Designing a minibinder against a YolD-like protein

The target is a YolD-like protein from Lacticaseibacillus, possibly just one domain of it. The binding site centers on its beta strands, where leucines sit among polar side chains, and extends to nearby loops and a bit of helix.

Target sequence: MDMQKSTLSRVEETIRSSYRQIFAIDEPAVEMPQNQVNLFAERALQQHMMVGVTFRNQEHSVVGRFTHQLNASTYLLHDQAKNLDQLVPLAQCTFIQRLD

Starting minibinder, 93 residues: MEMFEEMEERIEAALEKAKKKKFDSHEELAVYILQEIINIIKEVAKEHGLSEEEAEQFVDNARIKYDTNSPNALDFSIELPGKDEQRFELIIN

In silico complex, binder last:
Amino acid sequence: MDMQKSTLSRVEETIRSSYRQIFAIDEPAVEMPQNQVNLFAERALQQHMMVGVTFRNQEHSVVGRFTHQLNASTYLLHDQAKNLDQLVPLAQCTFIQRLD
Amino acid sequence: MEMFEEMEERIEAALEKAKKKKFDSHEELAVYILQEIINIIKEVAKEHGLSEEEAEQFVDNARIKYDTNSPNALDFSIELPGKDEQRFELIIN
Repeated sequence: MDMQKSTLSRVEETIRSSYRQIFAIDEPAVEMPQNQVNLFAERALQQHMMVGVTFRNQEHSVVGRFTHQLNASTYLLHDQAKNLDQLVPLAQCTFIQRLD
Repeated sequence: MEMFEEMEERIEAALEKAKKKKFDSHEELAVYILQEIINIIKEVAKEHGLSEEEAEQFVDNARIKYDTNSPNALDFSIELPGKDEQRFELIIN
């Protein structure tokens, strides 16, 4: 039995489930200032973090890893669960948090 | 020409031009195309009367994605403010 593979898969599912539970229950009480969003996104890209991103008006949120910075204000995020890459304009982000 | 029709036409032209370029990976090709799409949307918006700031906000309110499931194609989804989703496909090889 490959215990290491099974353990990693369960950890990933737990992280994903916990993130969705938090976003489904409530919204962040405080929005991050834009300069904090910008600095955090840069770190998240450099450190390959798994992040949860909340957008203005809270119409949607996404979970994944930043893979590229396309320009000064726009990143590309890979959502492995959906096999989908999408643009993240930082001006539309109100909150970014590390999930791993 | 209507603004959205011009955007679509220029995006299609950019996809055809990208086919003639060489990239090290499908990911690099996709990044190139995404950057071109952003620039086209801003340029056409400004040509149709939006200010620089308005054009940037227009792009920031768009939802732009691409599908990573297809090894022989890049499928882009673009949802502009006030417009239904449009899809663009680039077949590779």

Nothing here has been tested at the bench: the structures and all effects on binding are a model's predictions.

The starting binder lays its second helix against target His68, Leu70, Leu76 and Leu87. Its first strand pairs with the target through backbone hydrogen bonds, Ile64 to target Leu87 and Tyr66 to target Asp85, and the following loop meets target Asn83. Each mutant is made from the best design so far, called the parent, and compared with it. All swaps are in the binder.

Q: What does E27H do in the second helix?

A: Computed binding goes down. Glu27 hydrogen bonds to target His68 and rests against it, while His27 only grazes target Thr67, His68 and Leu76. A flexible carboxylate probably meets the target's imidazole more easily than a second ring can. The parent stays.

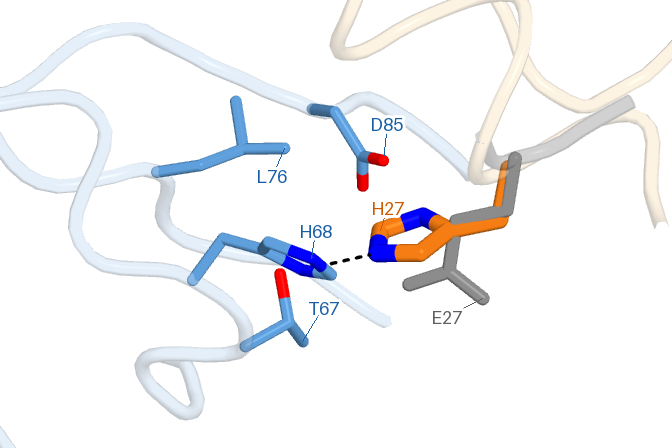
E27H near target Thr67, His68 and Leu76, with the old side chain in gray, the new one in orange and target residues in blue. These views use one predicted model apiece and draw its polar contacts as dashes; the description keeps to bonds found in a majority of the models.

Q: How does I64F/K65Y/N69Q fare?

A: It is computed to be strongly unfavorable, and the model cannot place the binder with confidence. In the parent, Ile64 lies against target Leu87, Lys65 against target Leu84 and Gln86, and Asn69 hydrogen bonds to target Asn83. Two aromatic rings may crowd the paired strands, though no single swap can be blamed.

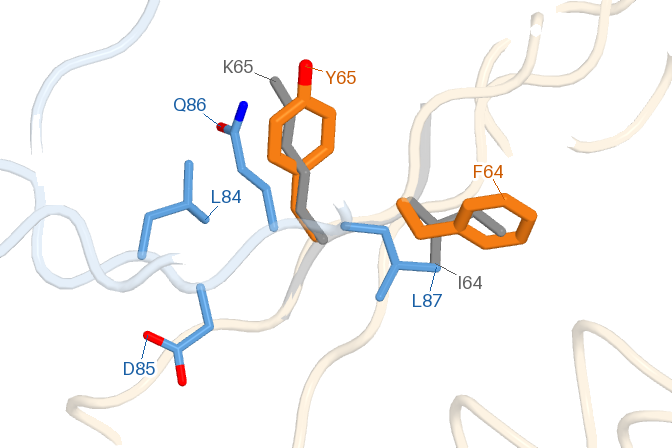
I64F and K65Y laid onto the parent's pose, beside target Leu84, Gln86 and Leu87.

Q: What about D60Y/R63N/K65N?

A: Computed binding falls sharply, with no reliable pose. Asp60, in the third helix, sits against target Pro89 and Gln92, and Arg63 just brushes target His60. Tyrosine may be too large at 60, or Asn65 too short to cover target Leu84, but this mutant cannot separate the possibilities.

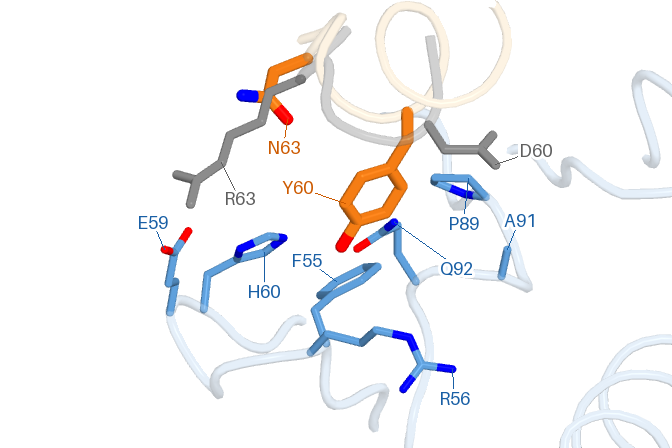
D60Y and R63N laid onto the parent's pose, near target His60, Pro89 and Gln92.

Q: What happens with E27D/I38E/N69E?

A: The set is computed to be very unfavorable, and the binder's position becomes uncertain. It shortens the partner of target His68, puts a charge where Ile38 meets target Leu87, and replaces the amide that bonds to target Asn83. Burying a carboxylate against leucine is usually costly, though all three swaps could contribute.

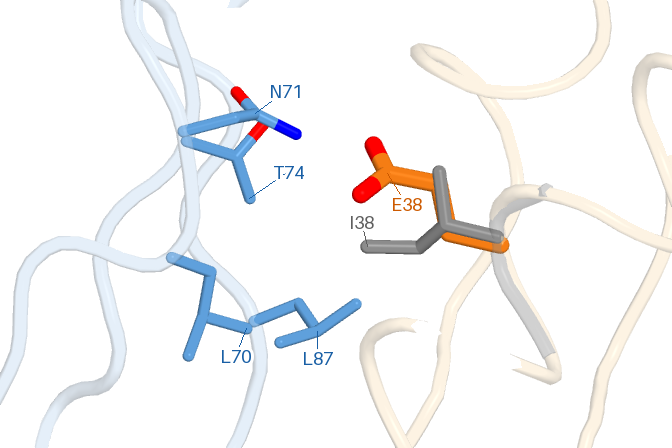
I38E laid onto the parent's pose, near target Leu70, Thr74 and Leu87.

Q: And V31Y/I64L/K65M?

A: Computed binding drops a long way, leaving no trustworthy pose. Val31 nestles against target His68 and Leu70, where tyrosine may not fit. The other swaps reshape the side chains facing target Leu87 and Leu84, so the cause remains open.

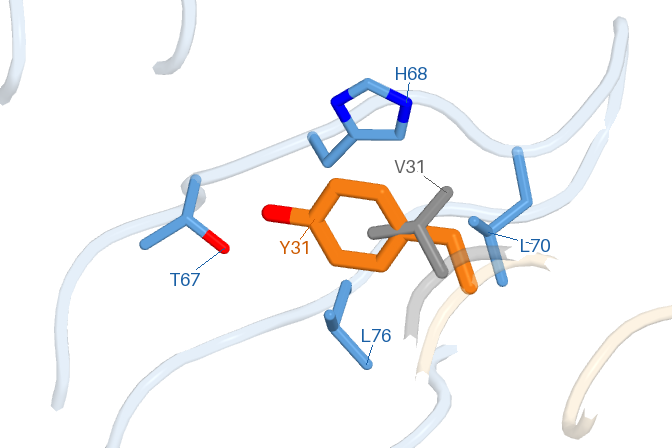
V31Y near target His68, Leu70 and Leu76.

Q: What does L34K do?

A: This one swap is computed to be strongly unfavorable, and the model finds no convincing complex. Leu34 projects from the second helix onto target Leu70 and Leu76. Lysine would bring a charge into that oily patch, probably giving up water with no partner to compensate.

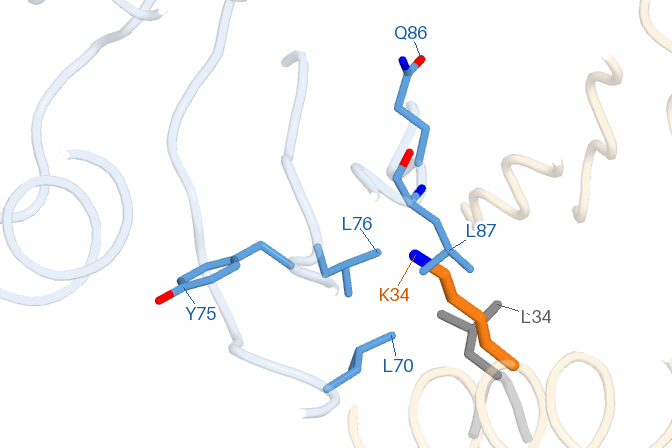
L34K laid onto the parent's pose, among target Leu70, Leu76 and Leu87.

Q: How does R63Y/Y66K/T68L compare?

A: Computed binding goes far down, again without a dependable pose. Arg63 makes little contact in the parent, but Tyr66 touches target Leu76 and hydrogen bonds to target Asp85, while Thr68 bonds to the backbone of target Asn83. A charge near Leu76 or the loss of threonine's hydroxyl might be responsible.

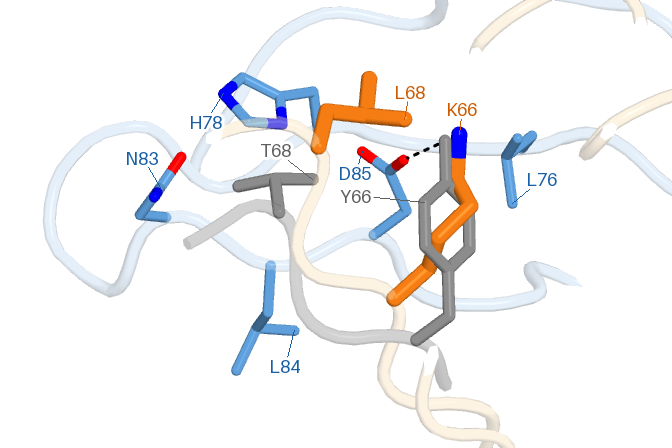
Y66K and T68L near target Leu76, Asn83 and Asp85.

Q: What comes of V31I/Y66L/N69E?

A: It is computed to be highly unfavorable. Ile31 keeps valine's contacts with target His68 and Leu70. Leu66 retains only the backbone bond to target Asp85, losing tyrosine's side-chain contacts. Glu69 gives up the hydrogen bond to target Asn83 and hardly reaches it, and binder Gln35 stops packing against target Leu70. The interface thins in several places, so no one swap stands out. The starting design remains the parent.

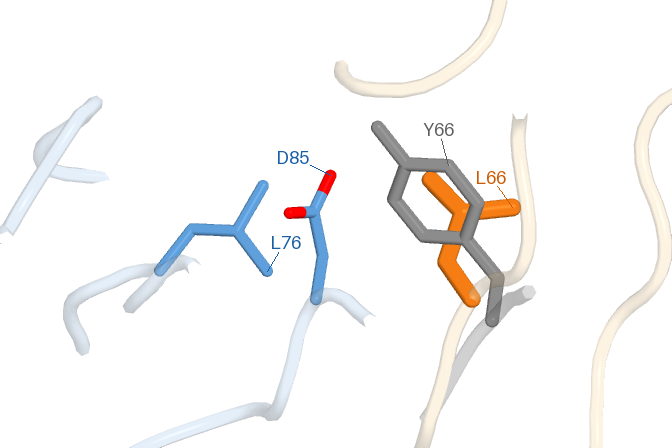
Y66L beside target Leu76 and Asp85.

Q: What is the effect of D60E?

A: Computed binding goes down. Asp60 touches target Pro89 and Gln92, whereas Glu60 touches Pro89 and Ala91. The charge is the same, which suggests that the shorter side chain fits this edge better.

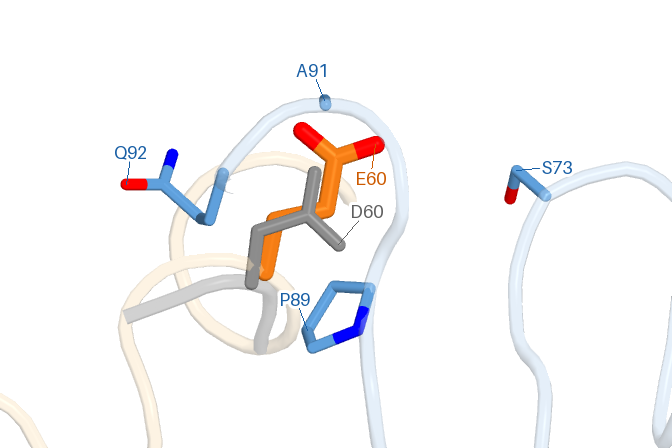
D60E near target Pro89, Ala91 and Gln92.

Q: What does Y66V do?

A: It is computed to be favorable and becomes the parent. Val66 loses tyrosine's contact with target Leu76 and its side-chain hydrogen bond to target Asp85, but keeps the backbone bond and still lies against Asp85. Binder Asn69 gains a bond to the backbone of target Asn83, while binder Lys65 comes close to the like-charged target Lys82.

Valine is compact and beta-branched, a shape that suits strands, so it may let the pairing settle better. The result also suggests that losing tyrosine's contacts does not by itself explain the earlier leucine and lysine mutants.

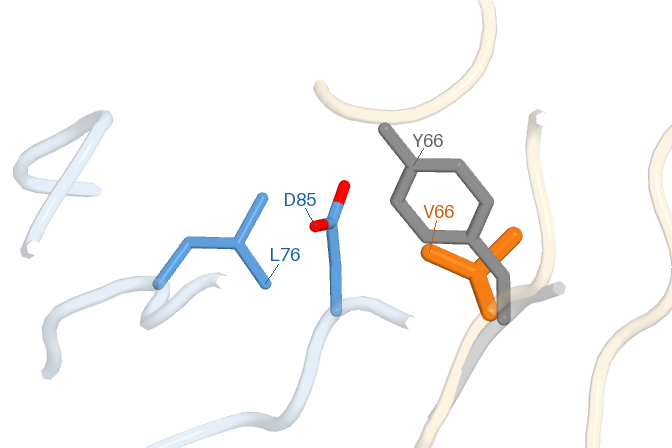
Y66V beside target Leu76 and Asp85.

Q: How about K19A in the first helix?

A: Computed binding is essentially unchanged. Neither lysine nor alanine makes lasting contact with the target here, and the swap is not kept.

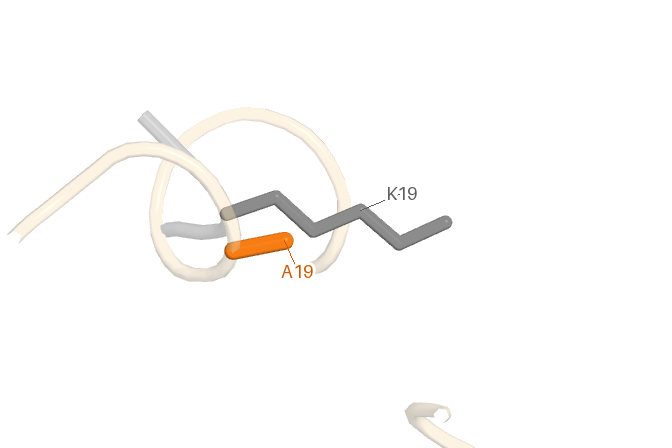
K19A, with no target residue close enough to draw.

Q: What does I38L do?

A: It is computed to be neutral. Both side chains rest on target Leu87, so this spot seems to accept either hydrophobic shape. The parent keeps isoleucine.

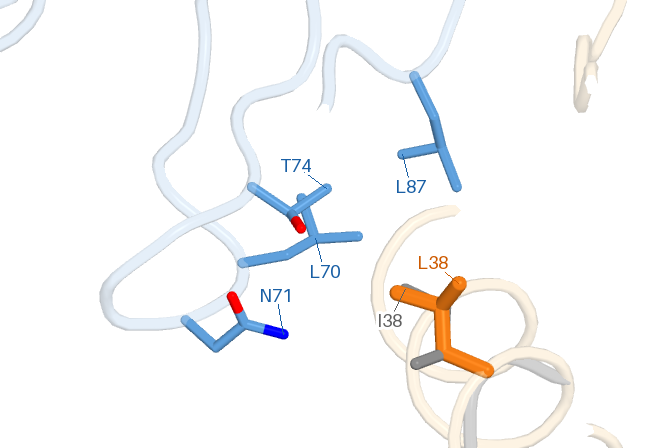
I38L near target Leu70 and Leu87, with the parent laid onto the mutant's pose.

Q: What happens with N69M?

A: The swap is computed to be unfavorable and is dropped. Asn69 hydrogen bonds to both the side chain and backbone of target Asn83, while methionine merely leans on it. Binder Glu27 also loses its bond to target His68. A polar partner probably suits Asn83 better.

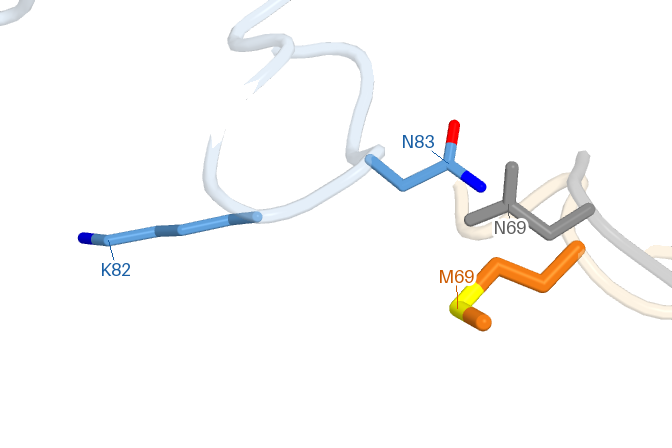
N69M near target Lys82 and Asn83.

Q: How does E28D/D67R/I78V fare?

A: Computed binding holds about level, so the parent stays. Binder positions 28 and 78 have no steady target contact. Asp67 only skims target Leu84, whereas Arg67 lies against it and bonds to the backbone of target Lys82. Binder Lys65 is no longer close to Lys82, but Asn69 loses both bonds to target Asn83. The gains and losses may cancel.

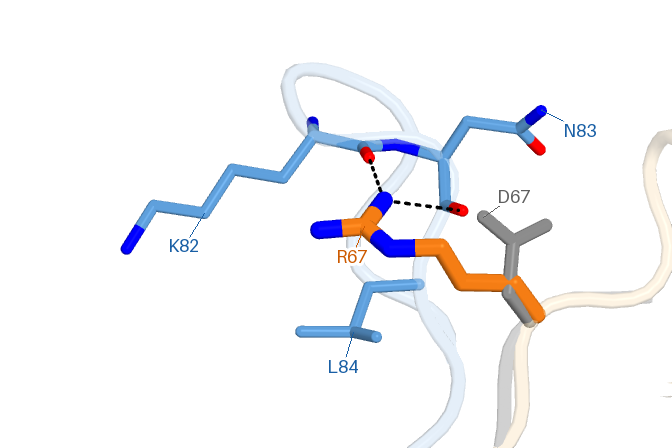
D67R near target Lys82, Asn83 and Leu84.

Q: What about A13E/I33V/R63I?

A: Computed binding goes up, and all three swaps pass into the new parent. Binder positions 13 and 33 make no lasting target contact before or after. Arg63 only brushes target Gln58, while Ile63 packs against it, and the binder shifts its pose. Another beta-branched residue may steady the strand, but the other two swaps could act through the binder's fold, so the credit belongs to the set.

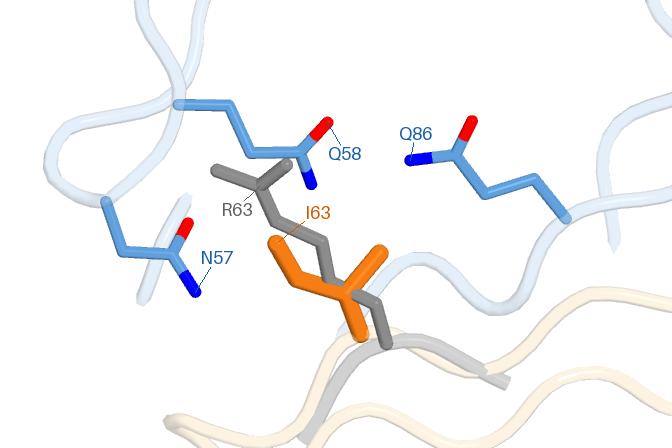
R63I near target Asn57, Gln58 and Gln86.

Q: What does E56K do in the third helix?

A: Computed binding barely moves. Glu56 has no steady partner, while Lys56 hydrogen bonds to target Ser73. Binder Glu27 loses its bond to target His68, perhaps offsetting the gain, and the swap is left behind.

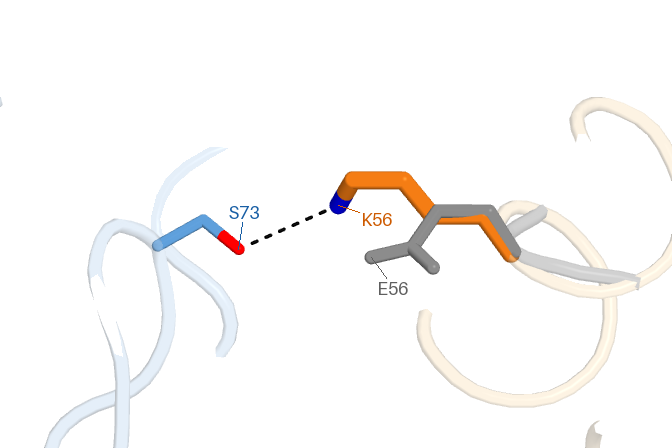
E56K beside target Ser73.

Q: And Q35N?

A: It is computed to be about neutral and is not carried forward. The shorter Asn35 still touches target Leu70 but lacks glutamine's bond to its backbone. Binder Glu27's bond to target His68 goes too, so neither bond appears essential in this parent.

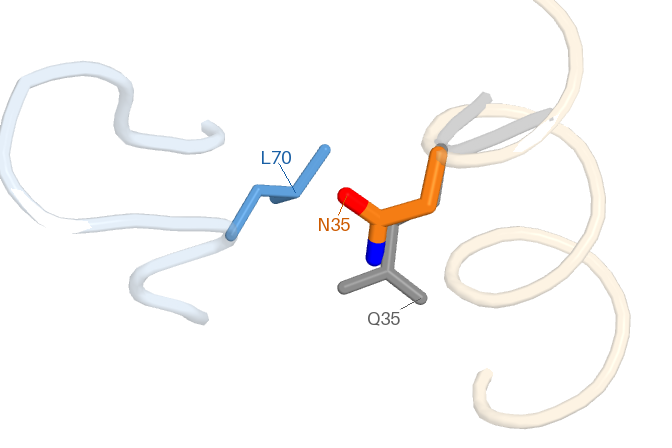
Q35N beside target Leu70.

Q: What comes of E36Q/D67R/K83E?

A: Computed binding stays about the same, as does the parent. Binder positions 36 and 83 have no regular target contact. Arg67 rests on target Leu84, which aspartate hardly reaches, and the pose shifts. Binder Lys65 leaves the vicinity of target Lys82, but Asn69 loses its bond to the backbone of target Asn83, plausibly another even trade.

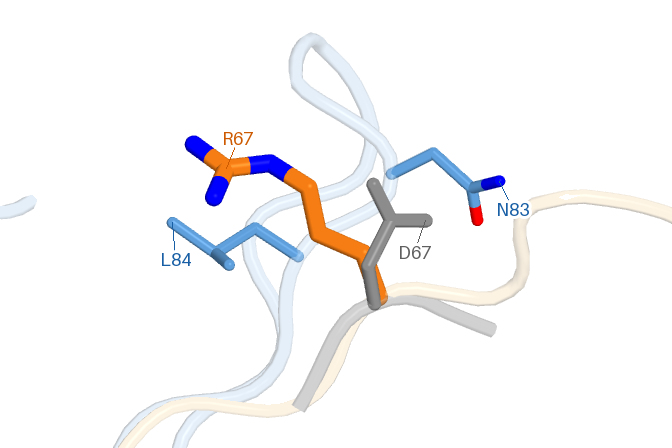
D67R near target Asn83 and Leu84.

The best design is A13E/I33V/R63I/Y66V. Its computed binding is far better than that of the start, and the model is confident in its interface.

Final sequence: MEMFEEMEERIEEALEKAKKKKFDSHEELAVYVLQEIINIIKEVAKEHGLSEEEAEQFVDNAIIKVDTNSPNALDFSIELPGKDEQRFELIIN

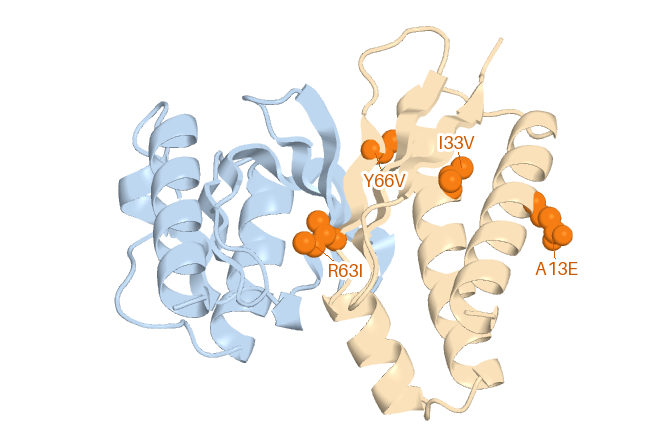
The final complex, with the target in pale blue, the binder in pale orange and the side chains that differ from the start as orange spheres.

For this target, the predictions favor a hydrophobic helix face beside a paired strand. Binder Val31, Leu34 and Ile38 cover target Leu70, Leu76 and Leu87, with leucine serving equally well at 38. On the strand, Ile64 and Val66 make backbone bonds to target Leu87 and Asp85, and Lys65 lies across target Leu84 and Gln86. Valine is preferred to tyrosine at 66, and Ile63 against target Gln58 is part of a favorable set.

Around the rim, the predictions favor polar side chains of the right length: binder Glu27 at target His68, Asp60 at target Pro89 and Asn69 at target Asn83, with glutamine or asparagine at 35. They argue most clearly against lysine at 34, and also against histidine at 27, glutamate at 60 and methionine at 69. Aromatics at 31, 60, 64 and 65 and glutamate at 38 deserve caution, though they appear only alongside other swaps. An added contact at the edge brings no predicted gain in the mutants that also lose a hydrogen bond elsewhere.